# A helical minibinder against a *Rhodobacter* DUF6974 protein

The target is a DUF6974 domain-containing protein from an unclassified *Rhodobacter*; the sequence shown may be a single domain of it.

Target sequence: MAATLINITTQRFASEADMQLRDLRFAKHSDTYLPRLKKAGLIKWTVVRVWNTETKTTYKHIFEYENAESFHNCAPIWKEMSEIVFAGIDVKISADRGIVAEEYIL

Starting binder, 71 residues: MTKKERQERKAEIRQRLAELIAMMHAVMDENPDRSPYADPEKTARAAASLYRIDREYFALIRELARLEEME

This is the structural model for those sequences.
């Protein structure tokens, strides 16, 4: 299945403790949410530890969706999950969204 | 597993996580270059190190999550 919409979300945590708490909470709840996201059309989720940023506490998440409908259908699932995972965590989150404009398969 | 054994294992995990975080920081300190044309050998070594560290880090995070669910 090829993705047509890409979301790139950057999480900049204020501390290692905030980042580790996020990691622990996601691990506790992943079995609940990953199957629901897959059913809604999320194809792939890549978590990138960024090593060359000004802080040491940055993830970039690459979300690959089947299409815009899949992105829309995942939104309430993300909202529910994020309220649990990020409660009380000091993090700045931003997202870039785009379509797959061109792809080179090698 | 007893409550005492669980608490002792959780303490071991937290200590190791702290060590792994320090190792990650050392790799990051050695690799500040943000240019599009980074040194390929430094990049390959950073990636290999971080991959190995993160494999252990997330395995321990998952174990800690499981131990906390037993409570």
């Amino acid at each position: 299945m090829a993705a047509t919409l890409i979301n790139i979300t950057t999480q900049r945590f204020a501390s290692e403790a905030d980042m580790q708490l996020r990691d622990l909470r996601f691990a506790k709840h992943s079995d609940t949410y990953l199957p629901r996201l897959k059913k809604a059309g999320l194809i792939k989720w890549t978590v990138v530890r960024v090593w060359n940023t000004e802080t040491k506490t940055t993830y970039k998440h690459i979300f690959e969706y089947e299409n815009a409908e899949s992105f829309h259908n995942c939104a309430p699932i993300w909202k529910e999950m994020s309220e649990i995972v990020f409660a009380g965590i000091d993090v700045k989150i931003s997202a870039d969204r785009g379509i797959v404009a061109e792809e080179y398969i090698l | 597993m007893t409550k005492k054994e669980r608490q002792e294992r959780k303490a071991e995990i937290r200590q190791r996580l702290a060590e792994l975080i320090a190792m990650m920081h050392a790799v990051m300190d050695e690799n500040p270059d943000r240019s599009p044309y980074a040194d390929p050998e430094k990049t390959a070594r950073a990636a290999a190190s971080l991959y190995r560290i993160d494999r252990e880090y997330f395995a321990l995070i998952r174990e800690l999550a499981r131990l906390e669910e037993m409570e």

The site on the target spans a helical face (Glu16, Gln20, Asp23, Leu24, Ala27 and Lys28), the strand residues Arg49 and Tyr59, and a loop bearing Trp51, Asn52, Thr53 and Lys56. The binder meets it with two helices and their connecting loop.

All structures and binding effects here are computed, not measured. Each variant is compared with the parent sequence, the best design up to that point.

## Methionine in place of Leu17, tyrosine in place of Leu50

If these swaps were made, binding would probably be compromised. In the parent, binder Leu17 grazes target Gln20 and binder Leu50 rests on target Trp51. The variant has no reliable pose, so its contacts cannot be read. Tyrosine may crowd the tryptophan, but either swap could be responsible, and neither is kept.

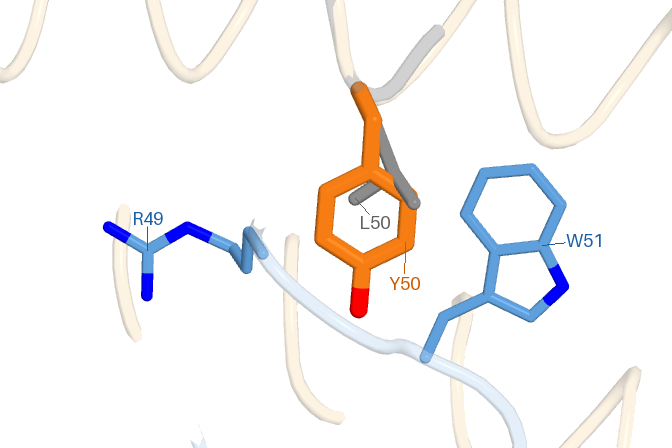
Tyrosine (orange) in place of binder Leu50 (gray), with target Arg49 and Trp51 (blue). Dashes in these pictures mark polar contacts in a single prediction; the discussion ignores those that don't recur across predictions.

## Histidine in place of Tyr57

Upon this swap, the complex is predicted to form less readily. Binder Tyr57 lies against target Asp23 and hydrogen-bonds to it, whereas histidine only brushes target Gln20, Asp23 and Arg49. Binder Ala46 also leaves target Trp51. The shorter ring probably cannot match the reach of tyrosine's hydroxyl, and Tyr57 stays.

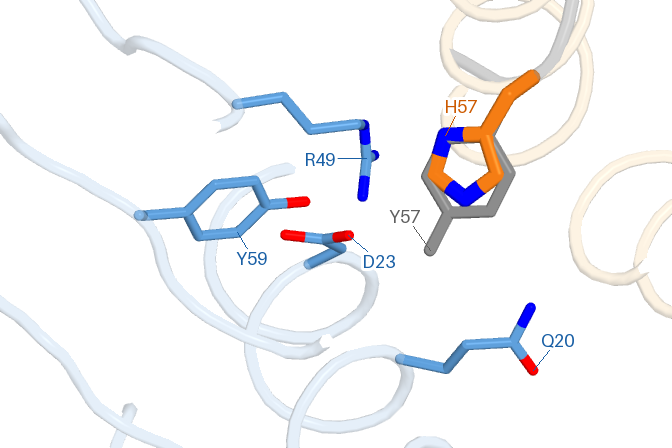
Histidine in place of binder Tyr57, with target Gln20, Asp23, Arg49 and Tyr59.

## Threonine in place of Asp33, methionine in place of Ala47, tryptophan in place of Phe58

Carrying these swaps, the binder is expected to be impaired in binding. In the parent, the backbone of loop residue Asp33 hydrogen-bonds to target Asn52, while second-helix Ala47 and Phe58 meet target Trp51 and Asp23, respectively. No dependable pose emerges for the variant. Enlarging two interface side chains may cause crowding, though the cause is unresolved, and the parent stands.

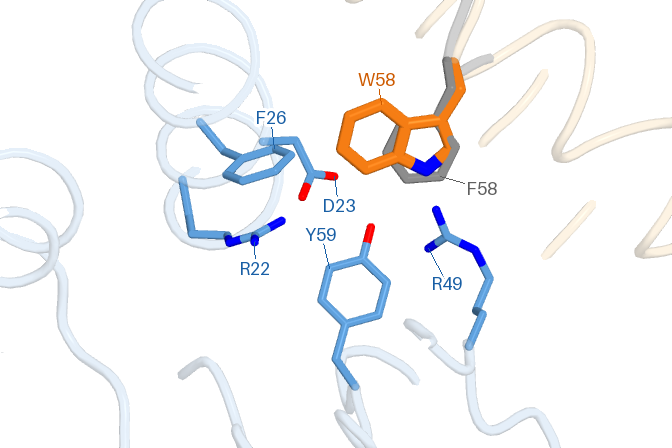
Tryptophan in place of binder Phe58, with target Arg22, Asp23, Phe26, Arg49 and Tyr59.

## Leucine in place of Met24

With this swap in the first helix, the binder's modelled hold is neither tighter nor looser. Both side chains lie against target Arg49, whose aliphatic stem can plausibly accept either hydrophobic partner. The parent keeps methionine.

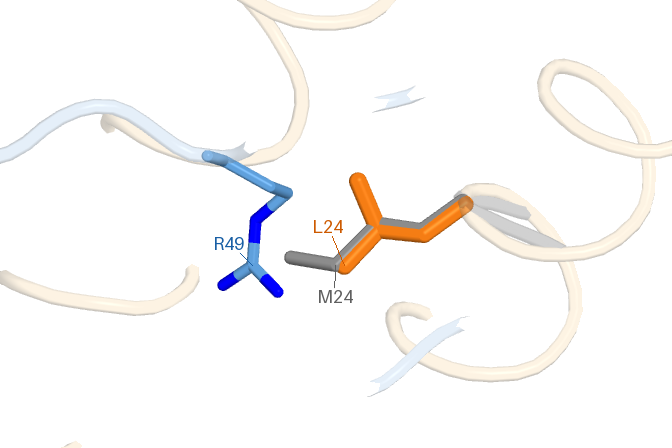
Leucine in place of binder Met24, with target Arg49.

## Leucine in place of Glu69

If this swap were made, binding would probably improve. Near the end of the binder's second helix, Glu69 scarcely reaches target Lys28. Leucine settles against it, although binder Glu68 gives up its own packing there. Lysine has a hydrocarbon stem beneath its charge, and covering that stem may be worth more than a loosely placed acid. Leu69 enters the parent sequence.

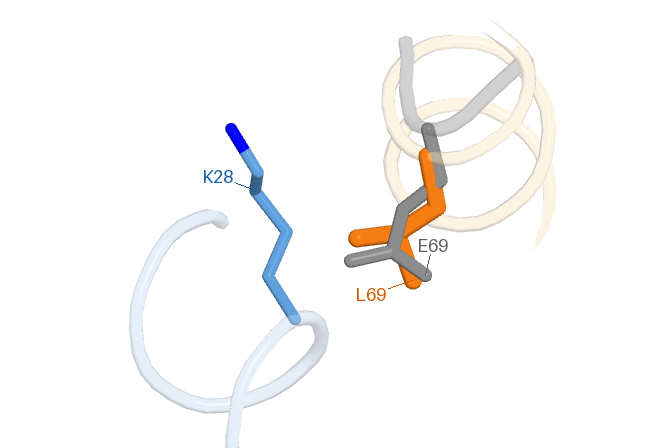
Leucine in place of binder Glu69, with target Lys28.

## Tyrosine in place of Ile21

Upon this swap, the complex is computed to form less readily. Ile21, in the binder's first helix, sits against target Glu16; tyrosine keeps that contact and extends to target Met19. The added contact does not explain the loss, though the larger ring may fit awkwardly. Ile21 is retained.

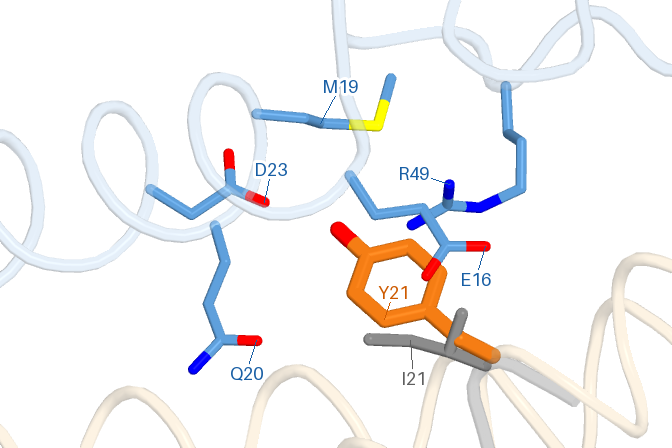
Tyrosine in place of binder Ile21, with target Glu16, Met19, Gln20, Asp23 and Arg49.

## Asparagine in place of Asp54, methionine in place of Leu69

Carrying this pair, the binder is predicted to bind more weakly than the parent. Binder Asp54 lies against target Arg49 and forms a salt bridge with it; neutral asparagine offers only a hydrogen bond. Met69 still covers target Lys28, and binder Glu68 regains packing there. The lost charge pair is the likelier cause, but it is not isolated. Both swaps are dropped.

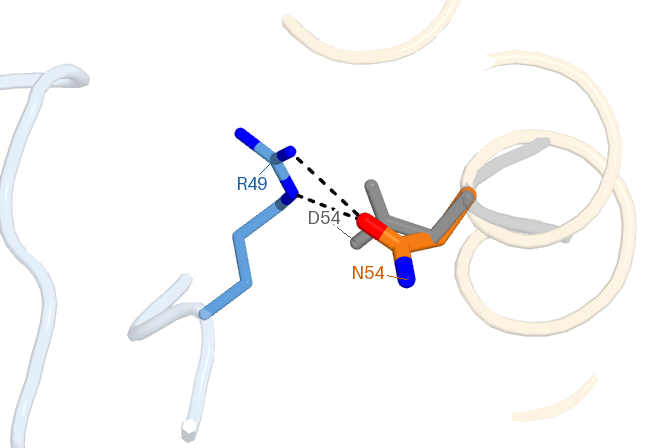
Asparagine in place of binder Asp54, with target Arg49.

## Serine in place of Asp33

With this loop swap, the binder's predicted hold is tighter. The hydrogen bond to target Asn52 comes from the binder's backbone and survives, while distant binder Glu68 again lies against target Lys28. The local contacts do not explain the gain; a small, neutral side chain may simply suit the loop. Ser33 is carried forward.

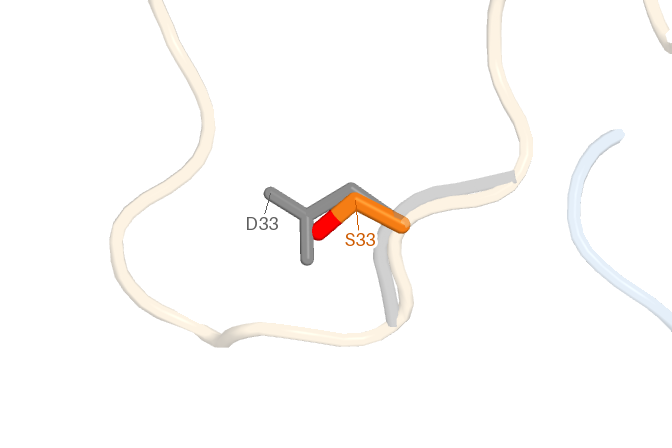
Serine in place of binder Asp33, with no target residue near enough to be drawn.

## Isoleucine in place of Leu50, tyrosine in place of Phe58, aspartate in place of Leu69

If these second-helix swaps were made, binding would probably suffer. Ile50 still meets target Trp51, and Tyr58 trades packing on target Asp23 for hydrogen bonds to target Arg49 and Tyr59. Asp69 hardly reaches target Lys28, much like the original glutamate, and binder His25 loses packing against target Glu16. The new hydrogen bonds apparently cannot offset the other changes, and the parent is unchanged.

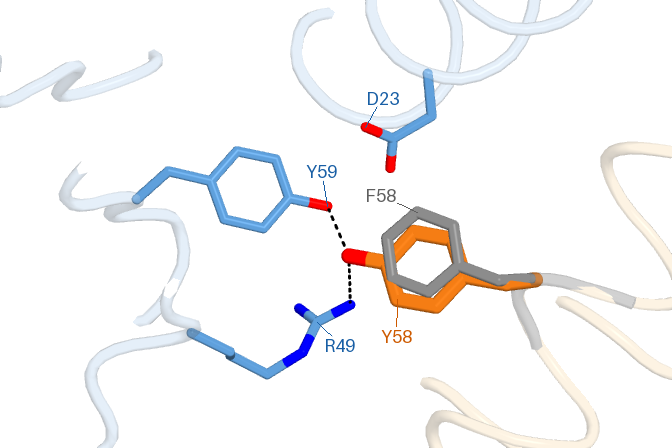
Tyrosine in place of binder Phe58, with target Asp23, Arg49 and Tyr59.

## Leucine in place of Met28

Upon this swap, the complex is expected to form far less readily. From the first helix, binder Met28 reaches target Arg49, Trp51 and Lys56. Leucine retains Trp51 and Lys56 but misses Arg49. That may be only part of the cost, since a shorter, branched side chain could fit poorly where flexible methionine threads between its neighbours. Met28 stays.

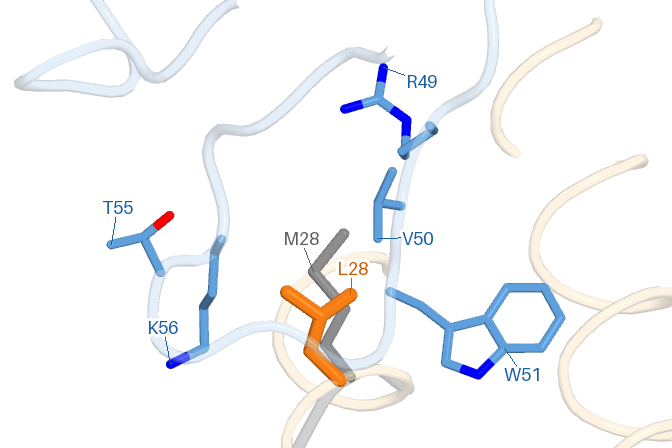
Leucine in place of binder Met28, with target Arg49, Val50, Trp51, Thr55 and Lys56.

## Isoleucine in place of Leu17, lysine in place of Arg34

Carrying these swaps, the binder is predicted to be improved in binding. Ile17 skims target Gln20 as leucine does, and loop residue Lys34 preserves arginine's packing and hydrogen bond to the backbone of target Asn52. Binder Tyr57 gains packing against target Gln20, suggesting a subtle reseating that cannot be assigned to either swap. Both join the parent.

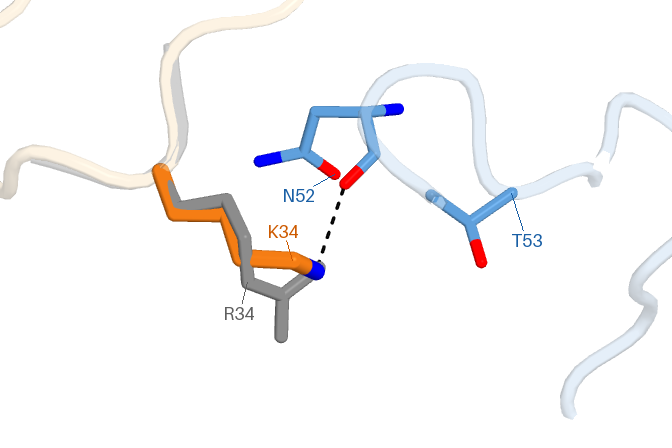
Lysine in place of binder Arg34, with target Asn52 and Thr53.

## Leucine in place of Met24, in the updated parent

With this swap, the computed hold is again about the same. Leucine takes over methionine's contact with target Arg49, so the tolerance at binder position 24 persists in the new background. The parent is left as it is.

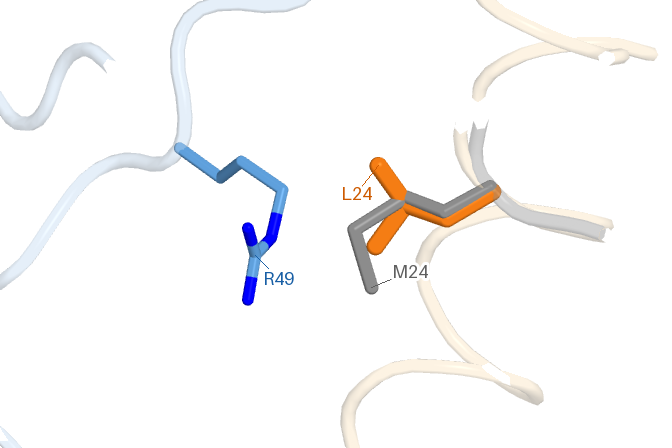
Leucine in place of binder Met24, beside target Arg49.

## Arginine in place of Gln15

If this swap were made, binding would probably be untouched. Neither side chain at this first-helix position keeps steady contact with the target, so the added charge presumably has no partner there. Arginine is not adopted.

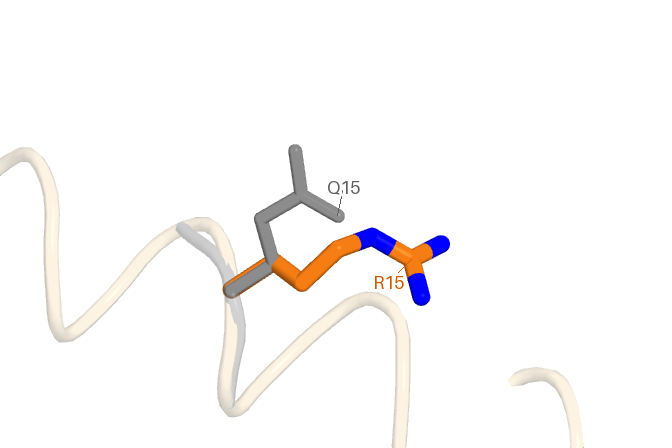
Arginine in place of binder Gln15, with no target residue near enough to be drawn.

## Alanine in place of Gln15, leucine in place of Met24, asparagine in place of Tyr37

Upon these swaps, the complex is predicted to form more readily. Binder positions 15 and 37 have no lasting target contact before or after, and Leu24 lies against target Arg49 as methionine does. Elsewhere, binder Ser33 and Lys34 lose their hydrogen bonds to target Asn52, while binder Asn31 now rests on target Trp51 and hydrogen-bonds to its backbone. Binder Phe58 gains target Tyr59, and binder Met28 leaves target Arg49, so that contact is evidently dispensable here.

The binder's loop appears to resettle around the tryptophan. Leu24 alone makes little predicted difference, which points to the other swaps or their combination. All three are carried forward.

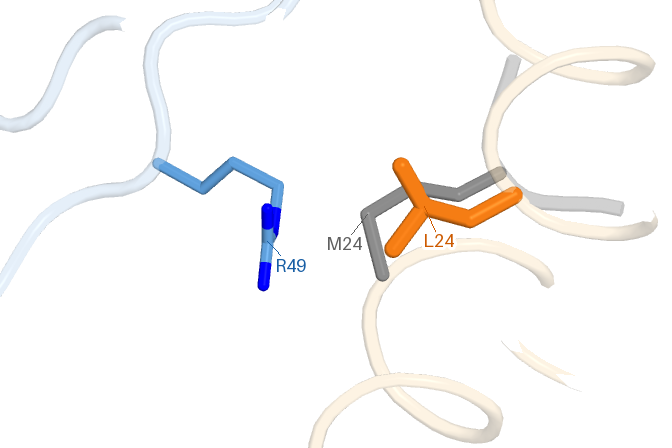
Leucine in place of binder Met24, next to target Arg49.

## Valine in place of Ile61

Carrying this second-helix swap, the binder is essentially unchanged in predicted binding. Valine, a carbon smaller, still lies against target Asp23, which may be all this position needs. Binder Asn31 loses its hydrogen bond to the backbone of target Trp51 without evident cost. The parent keeps Ile61.

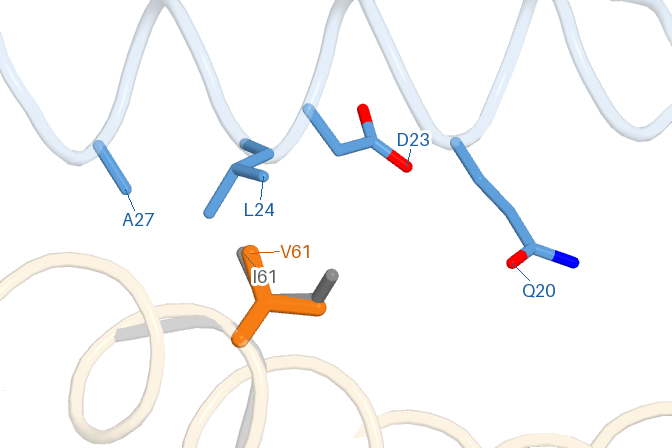
Valine in place of binder Ile61, with target Gln20, Asp23, Leu24 and Ala27.

## Histidine in place of Ile17, phenylalanine in place of Leu50

With these swaps, the modelled hold is looser. His17 remains at the fringe of target Gln20, and Phe50 meets target Trp51 as leucine does. Binder Met28, however, loses Trp51 and regains target Arg49. The bulkier ring may disturb packing around the tryptophan, though histidine could also contribute. Neither is kept.

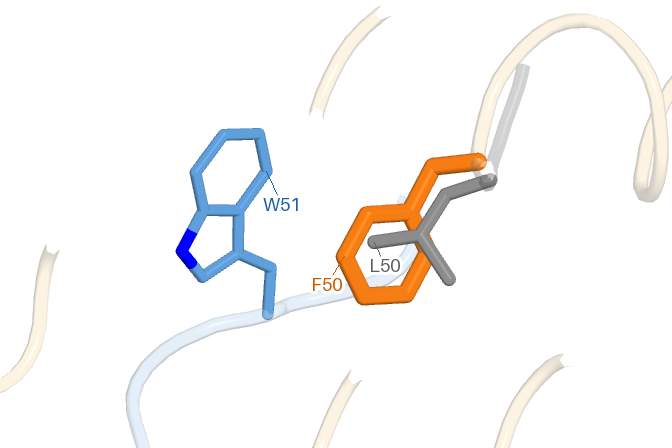
Phenylalanine in place of binder Leu50, with target Trp51.

## Serine in place of Ala46

If this swap were made, binding would probably be little affected. Binder Ala46 touches target Trp51 from the second helix, whereas serine makes no steady contact. This small patch of packing seems peripheral. The parent retains alanine.

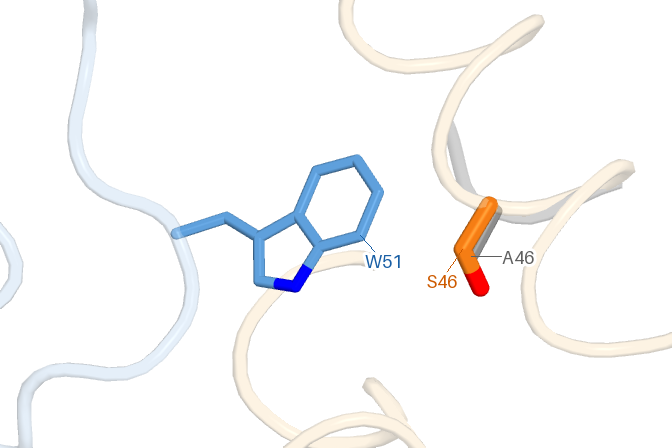
Serine in place of binder Ala46, with target Trp51.

## Glutamate in place of Ser33, arginine in place of Lys34, valine in place of Thr43

Upon these swaps, the complex is expected to form less readily. In the parent, Ser33 rests on target Trp51 and Lys34 skims target Trp51 and Thr53. Glu33 and Arg34 instead hydrogen-bond to target Asn52, much as the starting loop does, while Val43 preserves threonine's contact with Trp51. Binder Asn31 loses both its packing and its hydrogen bond at Trp51, and binder Met28 regains target Arg49. Trading Trp51 for Asn52 may be a poor exchange, but no single swap can be blamed. The parent stands.

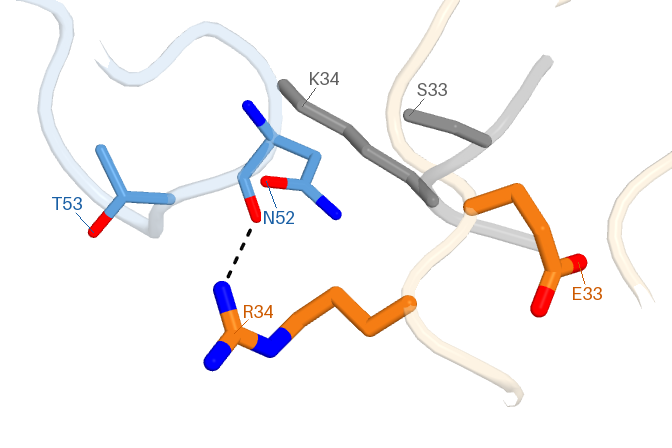
Glutamate and arginine in place of binder Ser33 and Lys34, with the old binder laid onto the new pose beside target Asn52 and Thr53.

## The resulting design

The best design carries Ala15, Ile17, Leu24, Ser33, Lys34, Asn37 and Leu69. It is predicted to bind far better than the starting binder, and its interface is modelled with confidence.

Final sequence: MTKKERQERKAEIRARIAELIAMLHAVMDENPSKSPNADPEKTARAAASLYRIDREYFALIRELARLELME

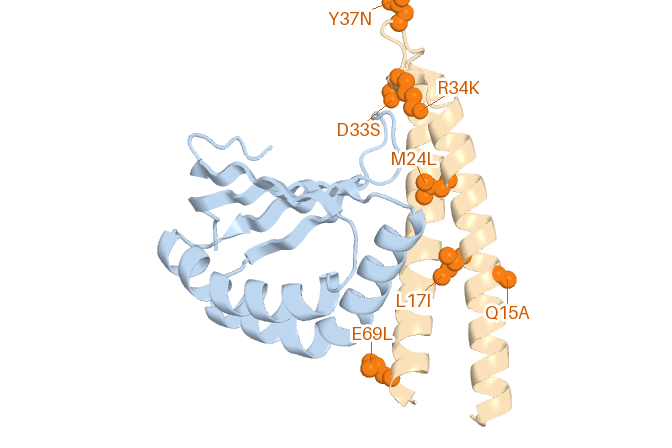
The final complex, with the target pale blue, the binder pale orange and side chains that differ from the start as orange spheres.

## What the target asks of a binder

The predictions favor surrounding target Trp51 with binder Met28, Thr43, Ala47 and Leu50, together with a loop that brings Asn31 and Ser33 against it. Flexible methionine at position 28 is strongly preferred to leucine. Variants with larger side chains at binder positions 47 or 50 fare worse, although each includes other swaps.

Along the target's helix, the predictions favor binder Ile21 at Glu16, Tyr57 hydrogen-bonding to Asp23 with Phe58 alongside, and leucine at position 69 against Lys28. Salt bridges run from binder Asp29, Asp54 and Glu68 to target Lys56, Arg49 and Lys28, respectively; only Asp54 is probed, and never alone.

Binder positions 15, 24, 46 and 61 tolerate the swaps tried there. The predictions advise against leucine at 28, tyrosine at 21 and histidine at 57, and prefer serine to aspartate at 33 and leucine to glutamate at 69. Across this surface, fit appears to matter more than added bulk or extra contacts.